# Reading a minibinder's interface with a peptidyl-prolyl isomerase

The starting design is a three-helix, 65-residue minibinder that lays its third helix against a peptidyl-prolyl cis-trans isomerase from Betaproteobacteria.

Starting design: MTKFARYIESLLDRLDAAELEGYLAQITAYFERNRDRMSRADRRAYYKYAFIISNMAARRYQAAQ

Target: MLCALAASVAQAQTPAAPAAPAAPAAQAAPAAPTTTATPAVAPPPPPMVVGSATPGPAAEQLIITDSKVGTGKEATTGATVYMHYTGWLYRPLAKNMHGKQFDSSIPRGEPLDFVLGAGRVIKGWDQGIQGMKVGGKRTLIIPSELAYGSRPSPGSGIPPNSALIFDVELMDVK

On helix 3, binder F51 sits among target Y85, L112, V121 and W125, with salt bridges on either side. Helices 1 and 2 reach target R120 and R151 and the target's alanine-rich N-terminal stretch. Every structure and change in binding here is computed, not measured.

Each mutant is built on and compared with the working design, the best so far. Residues belong to the binder unless marked as the target's.

## E21Q+Q62H

E21 in helix 2 forms a salt bridge with target R151, and Q62 in helix 3 hydrogen-bonds to the backbone of target E145. Is E21Q+Q62H predicted to make the binder less effective?

Result: Yes, far less effective. The pose shifts, Q21 hydrogen-bonds to target R151, and H62 lies against target Y148 and G149, bonding to the former's backbone. These contacts may be poor substitutes, but the edits' effects cannot be separated.

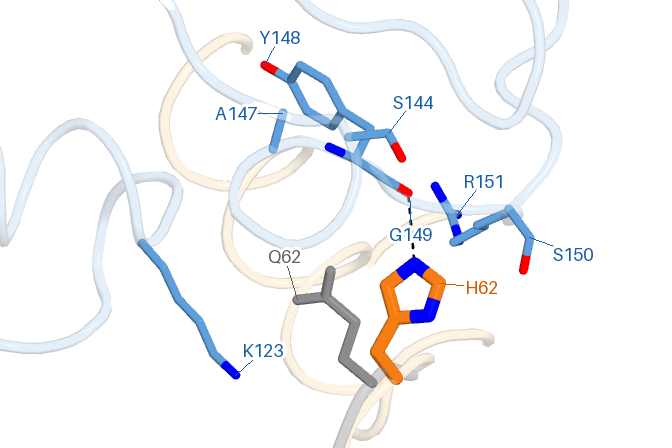
Q62H near target Y148 and G149, with the old side chain gray, the new one orange and target residues blue. These views use one predicted model apiece and draw its polar contacts as dashes; a bond that most other predictions lack is treated as absent in the text.

## I27W+S54Q

I27 in helix 2 grazes target L5, and S54 in helix 3 grazes target Y148. Is I27W+S54Q a stronger predicted binder than the working design?

Result: No, far weaker. W27 meets target P24 and Q54 meets target Y148 in a different pose. The added bulk may not fit the original arrangement.

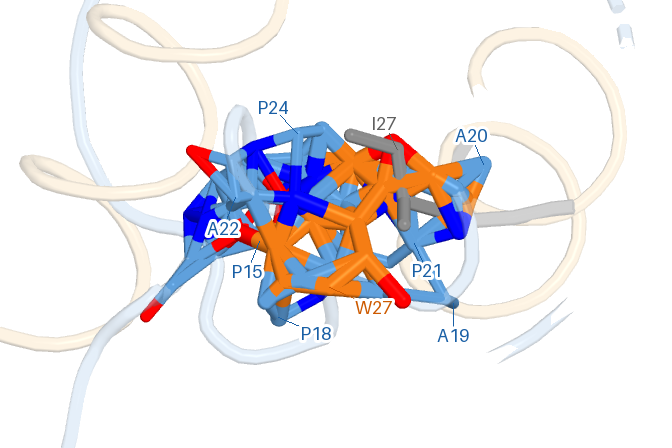
I27W near target A22 and P24, with the old binder overlaid on the new pose.

## Q26Y

Q26 in helix 2 just reaches target Q13. Which way, if any, does Q26Y move predicted binding?

Result: Neither way. The pose shifts and the tyrosine finds no lasting partner, which probably leaves its ring with little to contribute.

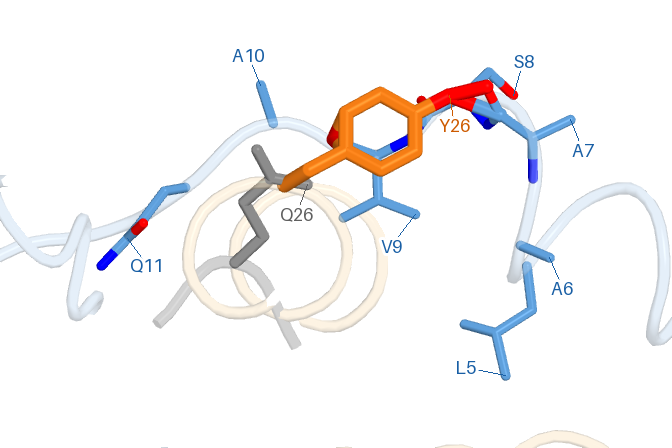
Q26Y near target L5 through Q11.

## K48Y

K48 in helix 3 rests against target L112 and D113, forming a salt bridge with the aspartate. Is K48Y expected to impair binding?

Result: Yes, severely. The mutant cannot be placed reliably on the target, so its contacts are unknown. A bulky, neutral ring is plausibly a poor replacement for a flexible positive side chain beside an acid.

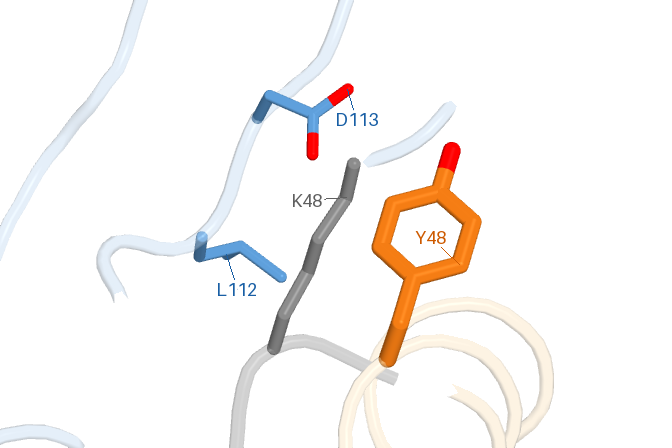
K48Y with target L112 and D113.

## I52K

I52 in helix 3 leans on target R120. Is the I52K mutant predicted to bind more strongly than the working design?

Result: No, far more weakly. No dependable pose emerges. Isoleucine can lie along an arginine's hydrocarbon stem, whereas lysine would likely bring two positive charges together.

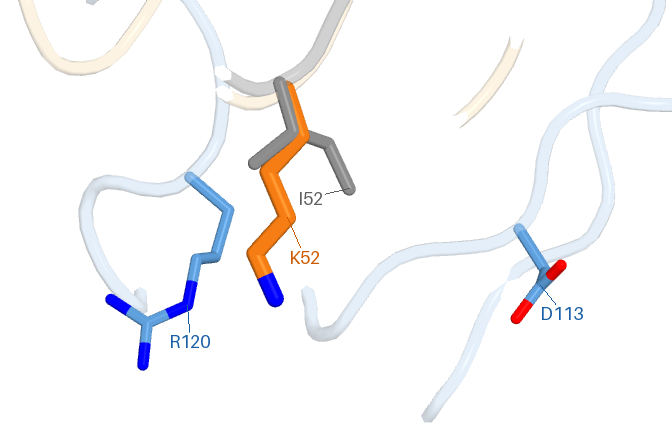
I52K overlaid on the earlier pose, with target D113 and R120.

## K3P

K3, at the start of helix 1, has no consistent target contact. How does computed binding respond to K3P?

Result: It improves, and K3P enters the working design. The pose shifts, but P3 also lacks a partner, so contacts do not explain the gain. Proline often suits a helix's first turn and may steady this one.

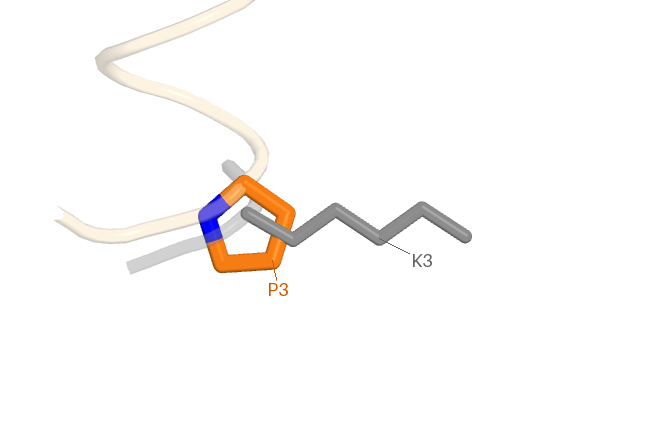
K3P, with no target residue close enough to draw.

## T28V+N55S

T28 in helix 2 has no regular partner. N55 in helix 3 touches target V121, I122 and Y148, hydrogen-bonding to the isoleucine's backbone and to the tyrosine. Does T28V+N55S reduce predicted binding?

Result: No, binding improves, and both edits are kept. In a shifted pose, V28 brushes target P24. S55 retains target V121, I122 and the backbone bond but gives up target Y148, while R59 loses contact with target I122. The smaller serine may let the helix settle better, though neither edit can be credited alone.

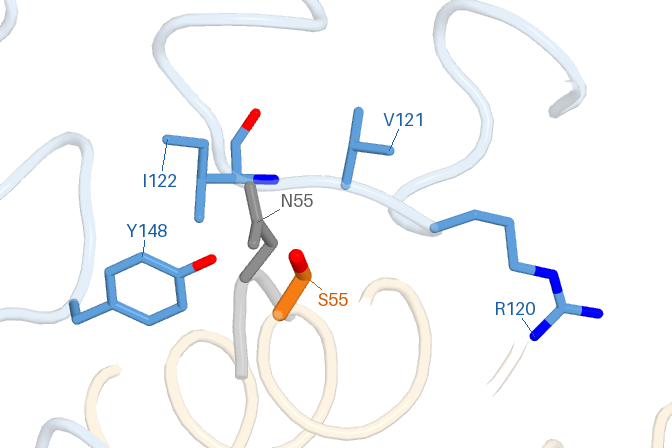
N55S with target V121, I122 and Y148.

## A58L

A58 in helix 3 sits against target Y148. Is A58L expected to bind more tightly than the working design?

Result: No, much less tightly. L58 still meets the tyrosine, but the pose shifts and S55 loses its packing and backbone bond with target I122. R60 leaves the like-charged target R120, apparently too small a compensation. Leucine probably props the helix away from a close-fitting surface.

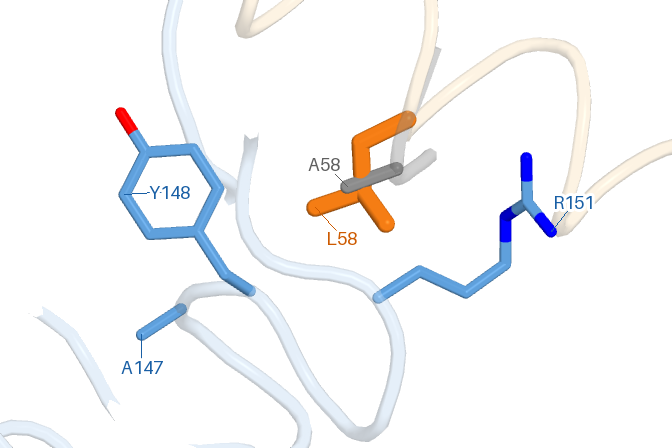
A58L with target A147, Y148 and R151.

## Y23F

Y23 in helix 2 touches target V9 in the starting design but has no stable partner in the working design. In which direction, if either, does Y23F take predicted binding?

Result: Upward, and Y23F is carried forward. F23 has no stable partner either. As the pose shifts, target R120 loses both its salt bridge with D13 and its unfavorable closeness to R60. These mixed changes leave the gain unexplained.

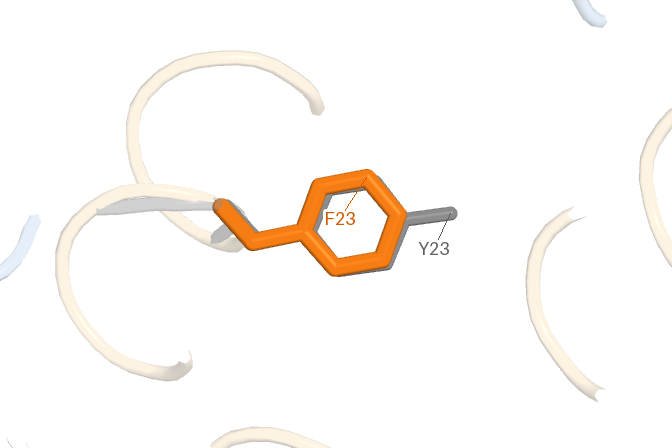
Y23F, with the old binder overlaid on the new pose and no target residue in range.

## T2I+F31D

Neither T2 in the opening loop nor F31 in helix 2 holds a target contact. Is T2I+F31D predicted to weaken binding?

Result: Yes, it is weaker. Neither new residue engages the target. In the shifted pose, D13 pairs with target R120 again and F23 and Q26 touch target V9, gains that do not explain the decline. Swapping an aromatic ring for a charge might unsettle the helical bundle, but F31D is not tested alone.

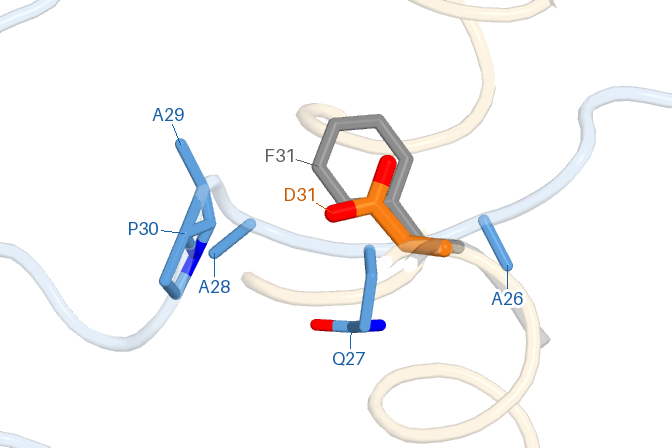
F31D near target A26 through P30, with the old binder overlaid on the new pose.

## E21W

E21 in helix 2 still pairs with target R151. Is E21W a stronger modelled binder than the working design?

Result: No, about equivalent, so E21 stays. The pose shifts, W21 lies against target R151 and S153, and S54 gains a hydrogen bond to that serine. The new contacts may offset the lost salt bridge.

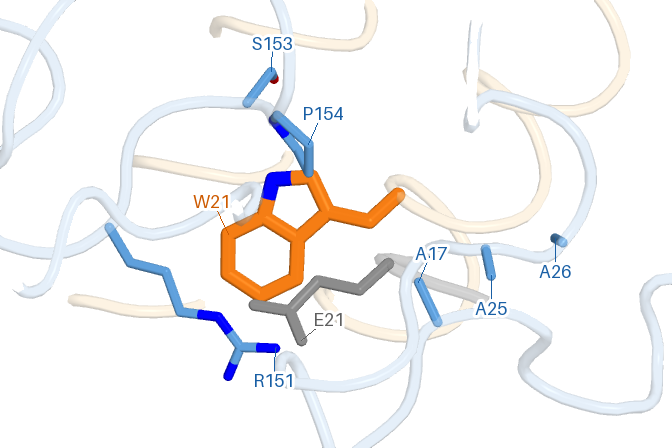
E21W with target R151, S153 and P154.

## D36S+R59K

Loop residue D36 has no lasting contact. R59 in helix 3 touches target G119 and K123, hydrogen-bonds to the backbone of target V121 and pairs with target D126. Which way, if any, does D36S+R59K move computed binding?

Result: Downward. The pose shifts, S36 stays unengaged, and K59 keeps only target K123. Lysine preserves the charge but probably cannot match arginine's reach and branched hydrogen-bonding group, although D36S may also contribute.

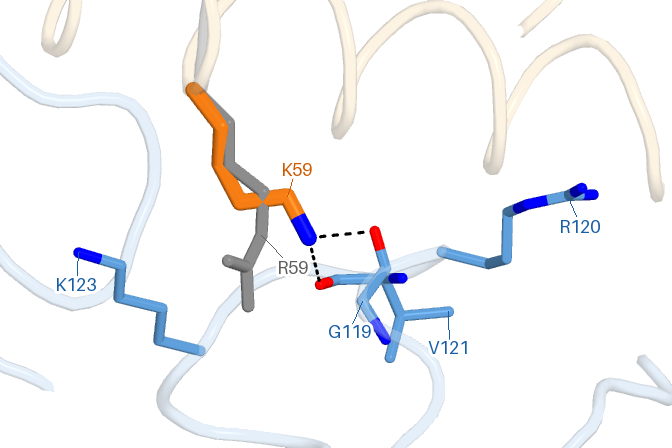
R59K near target G119, V121 and K123, with the old binder overlaid on the new pose.

## Y46V

Y46 lies in helix 3 without a consistent target partner. Is Y46V expected to make the binder less effective?

Result: No, about equally effective, and it is not kept. The pose is different, with V46 just reaching target L5. The tyrosine seems to add little to the interface.

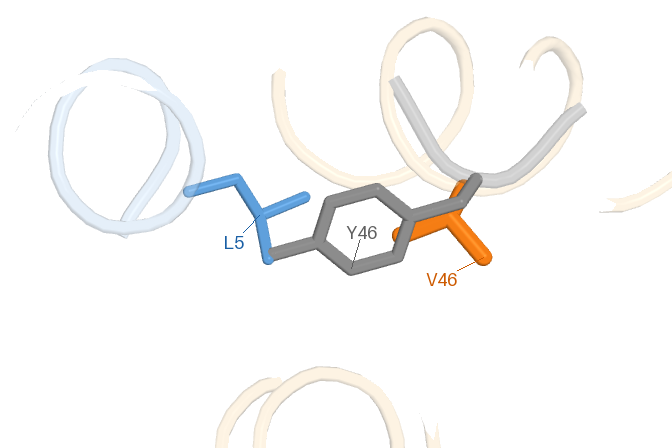
Y46V near target L5, with the old binder overlaid on the new pose.

## M38L

M38, in the loop before helix 3, makes no sustained contact. Is M38L predicted to bind better than the working design?

Result: No, about the same. In a shifted pose, L38 meets target M1 and Y7 meets target A6. This end of the target is probably flexible, so touching it may bring little benefit.

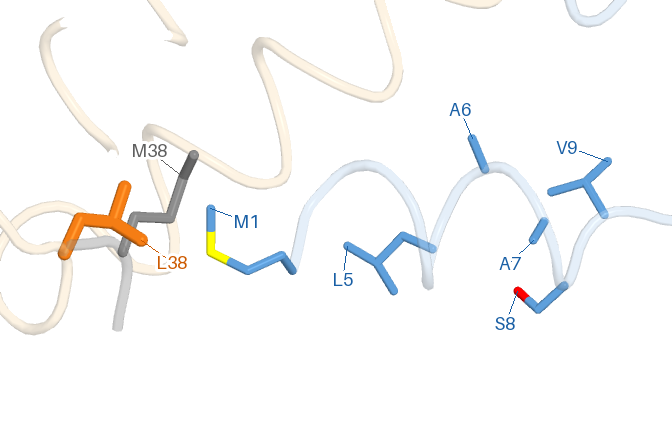
M38L near target M1, L5 and A6.

## L12P

L12, within helix 1, lightly touches target R120. What happens to predicted binding with L12P?

Result: It falls sharply. P12 holds no contact, the pose shifts, and salt bridges vanish between E9 and target R120 and between R44 and target D113. Proline lacks the backbone hydrogen needed within a helix and likely distorts this one.

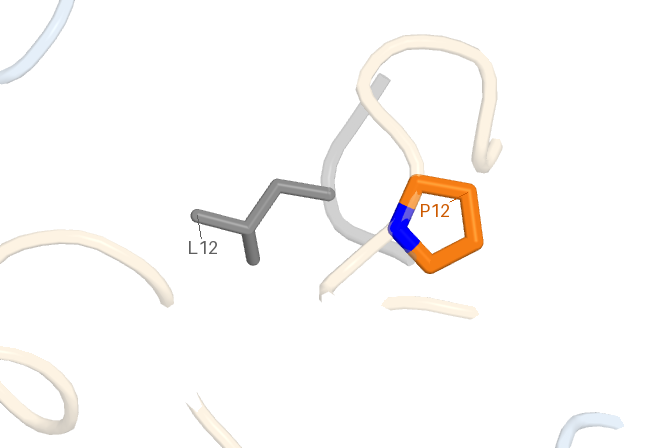
L12P, with the old binder overlaid on the new pose and no target residue in range.

## M38F

Loop residue M38 remains without a regular partner. Does M38F impair modelled binding?

Result: No, it is essentially unchanged. The pose shifts and F38 finds no partner either. This position appears indifferent to the hydrophobic side chains tried.

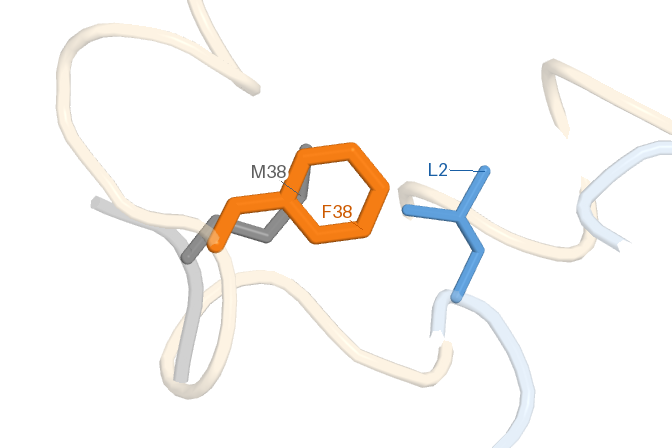
M38F near target L2, with the old binder overlaid on the new pose.

## R37L

R37, in the same loop, has no persistent target contact. Is R37L a stronger predicted binder than the working design?

Result: No, roughly equivalent. L37 stays unengaged as the pose shifts, suggesting that this charge matters little to the target.

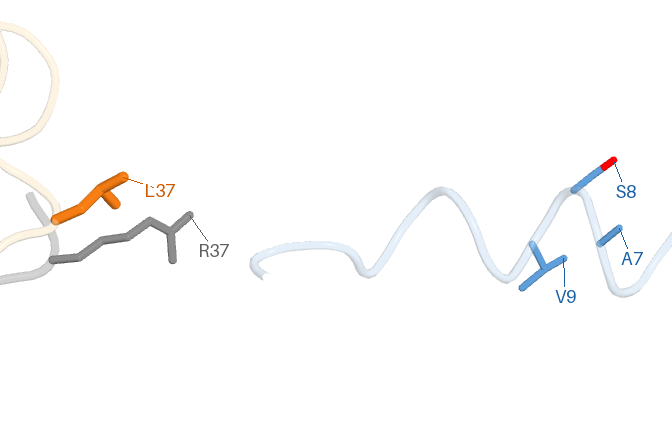
R37L near target A7, S8 and V9.

## E21M

E21 in helix 2 offers its negative charge to target R151. In which direction, if either, does E21M take computed binding?

Result: There is no clear change. M21 rests on target S153 in a shifted pose. As with E21W, the salt bridge seems replaceable, which casts suspicion on Q62H in E21Q+Q62H without proving it responsible.

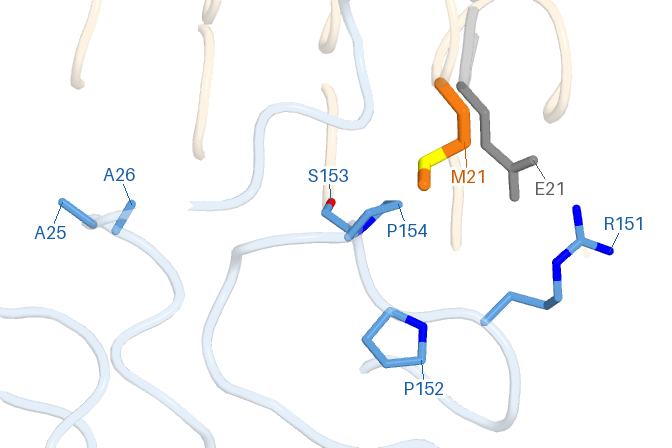
E21M with target R151, P152 and S153.

## R44F+A45I

In helix 3, R44 forms salt bridges with target E110 and D113, while A45 now has no firm contact. Is R44F+A45I predicted to weaken binding?

Result: No, it stays about level, and neither edit is kept. The pose shifts, F44 lies against target E110 and P111, and I45 is unengaged. Aromatic packing may compensate for the lost charge pairs.

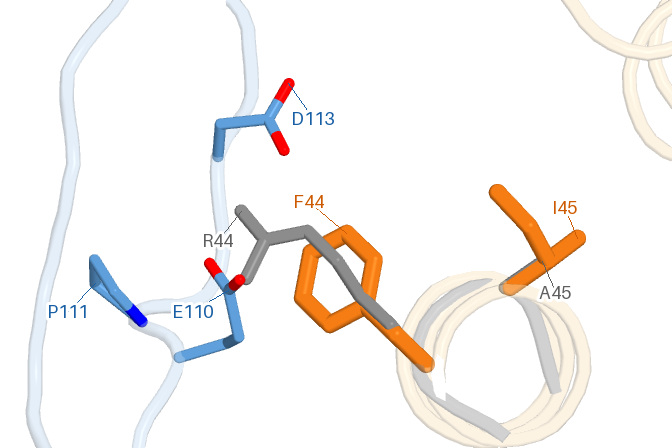
R44F+A45I near target E110, P111 and D113, with the old binder overlaid on the new pose.

## What this target wants from a binder

The best design overall carries K3P+Y23F+T28V+N55S. It has a confidently modelled interface and is predicted to bind far better than the starting design.

Final design: MTPFARYIESLLDRLDAAELEGFLAQIVAYFERNRDRMSRADRRAYYKYAFIISSMAARRYQAAQ

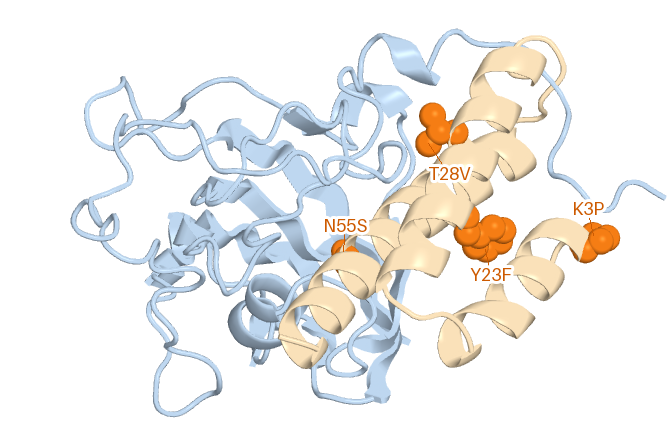
The final complex, with the target pale blue, the binder pale orange and side chains that differ from the start as orange spheres.

The predictions favor an interface carried by helix 3. F51, never edited, covers the hydrophobic patch of target Y85, L112, V121 and W125. Around it, single edits support a positive K48 beside target D113, a nonpolar I52 against target R120 and a small A58 against target Y148. With less certainty, paired edits favor polar side chains that reach the target's backbone: S55 to target I122, Q62 to target E145, and R59 to target V121, alongside its salt bridge with target D126.

Away from this center, the predictions favor proline at position 3 and phenylalanine at 23, with valine at 28 supported only together with S55. Positions 21, 26, 37, 38 and 44 to 46 can accept changes without a clear gain. The changes to avoid are an aromatic ring in place of K48, a positive charge at 52, bulk at 58, enlarging 27 and 54 together, and proline well inside helix 1. Extra contacts with the target's N-terminal stretch are no reliable sign of better predicted binding.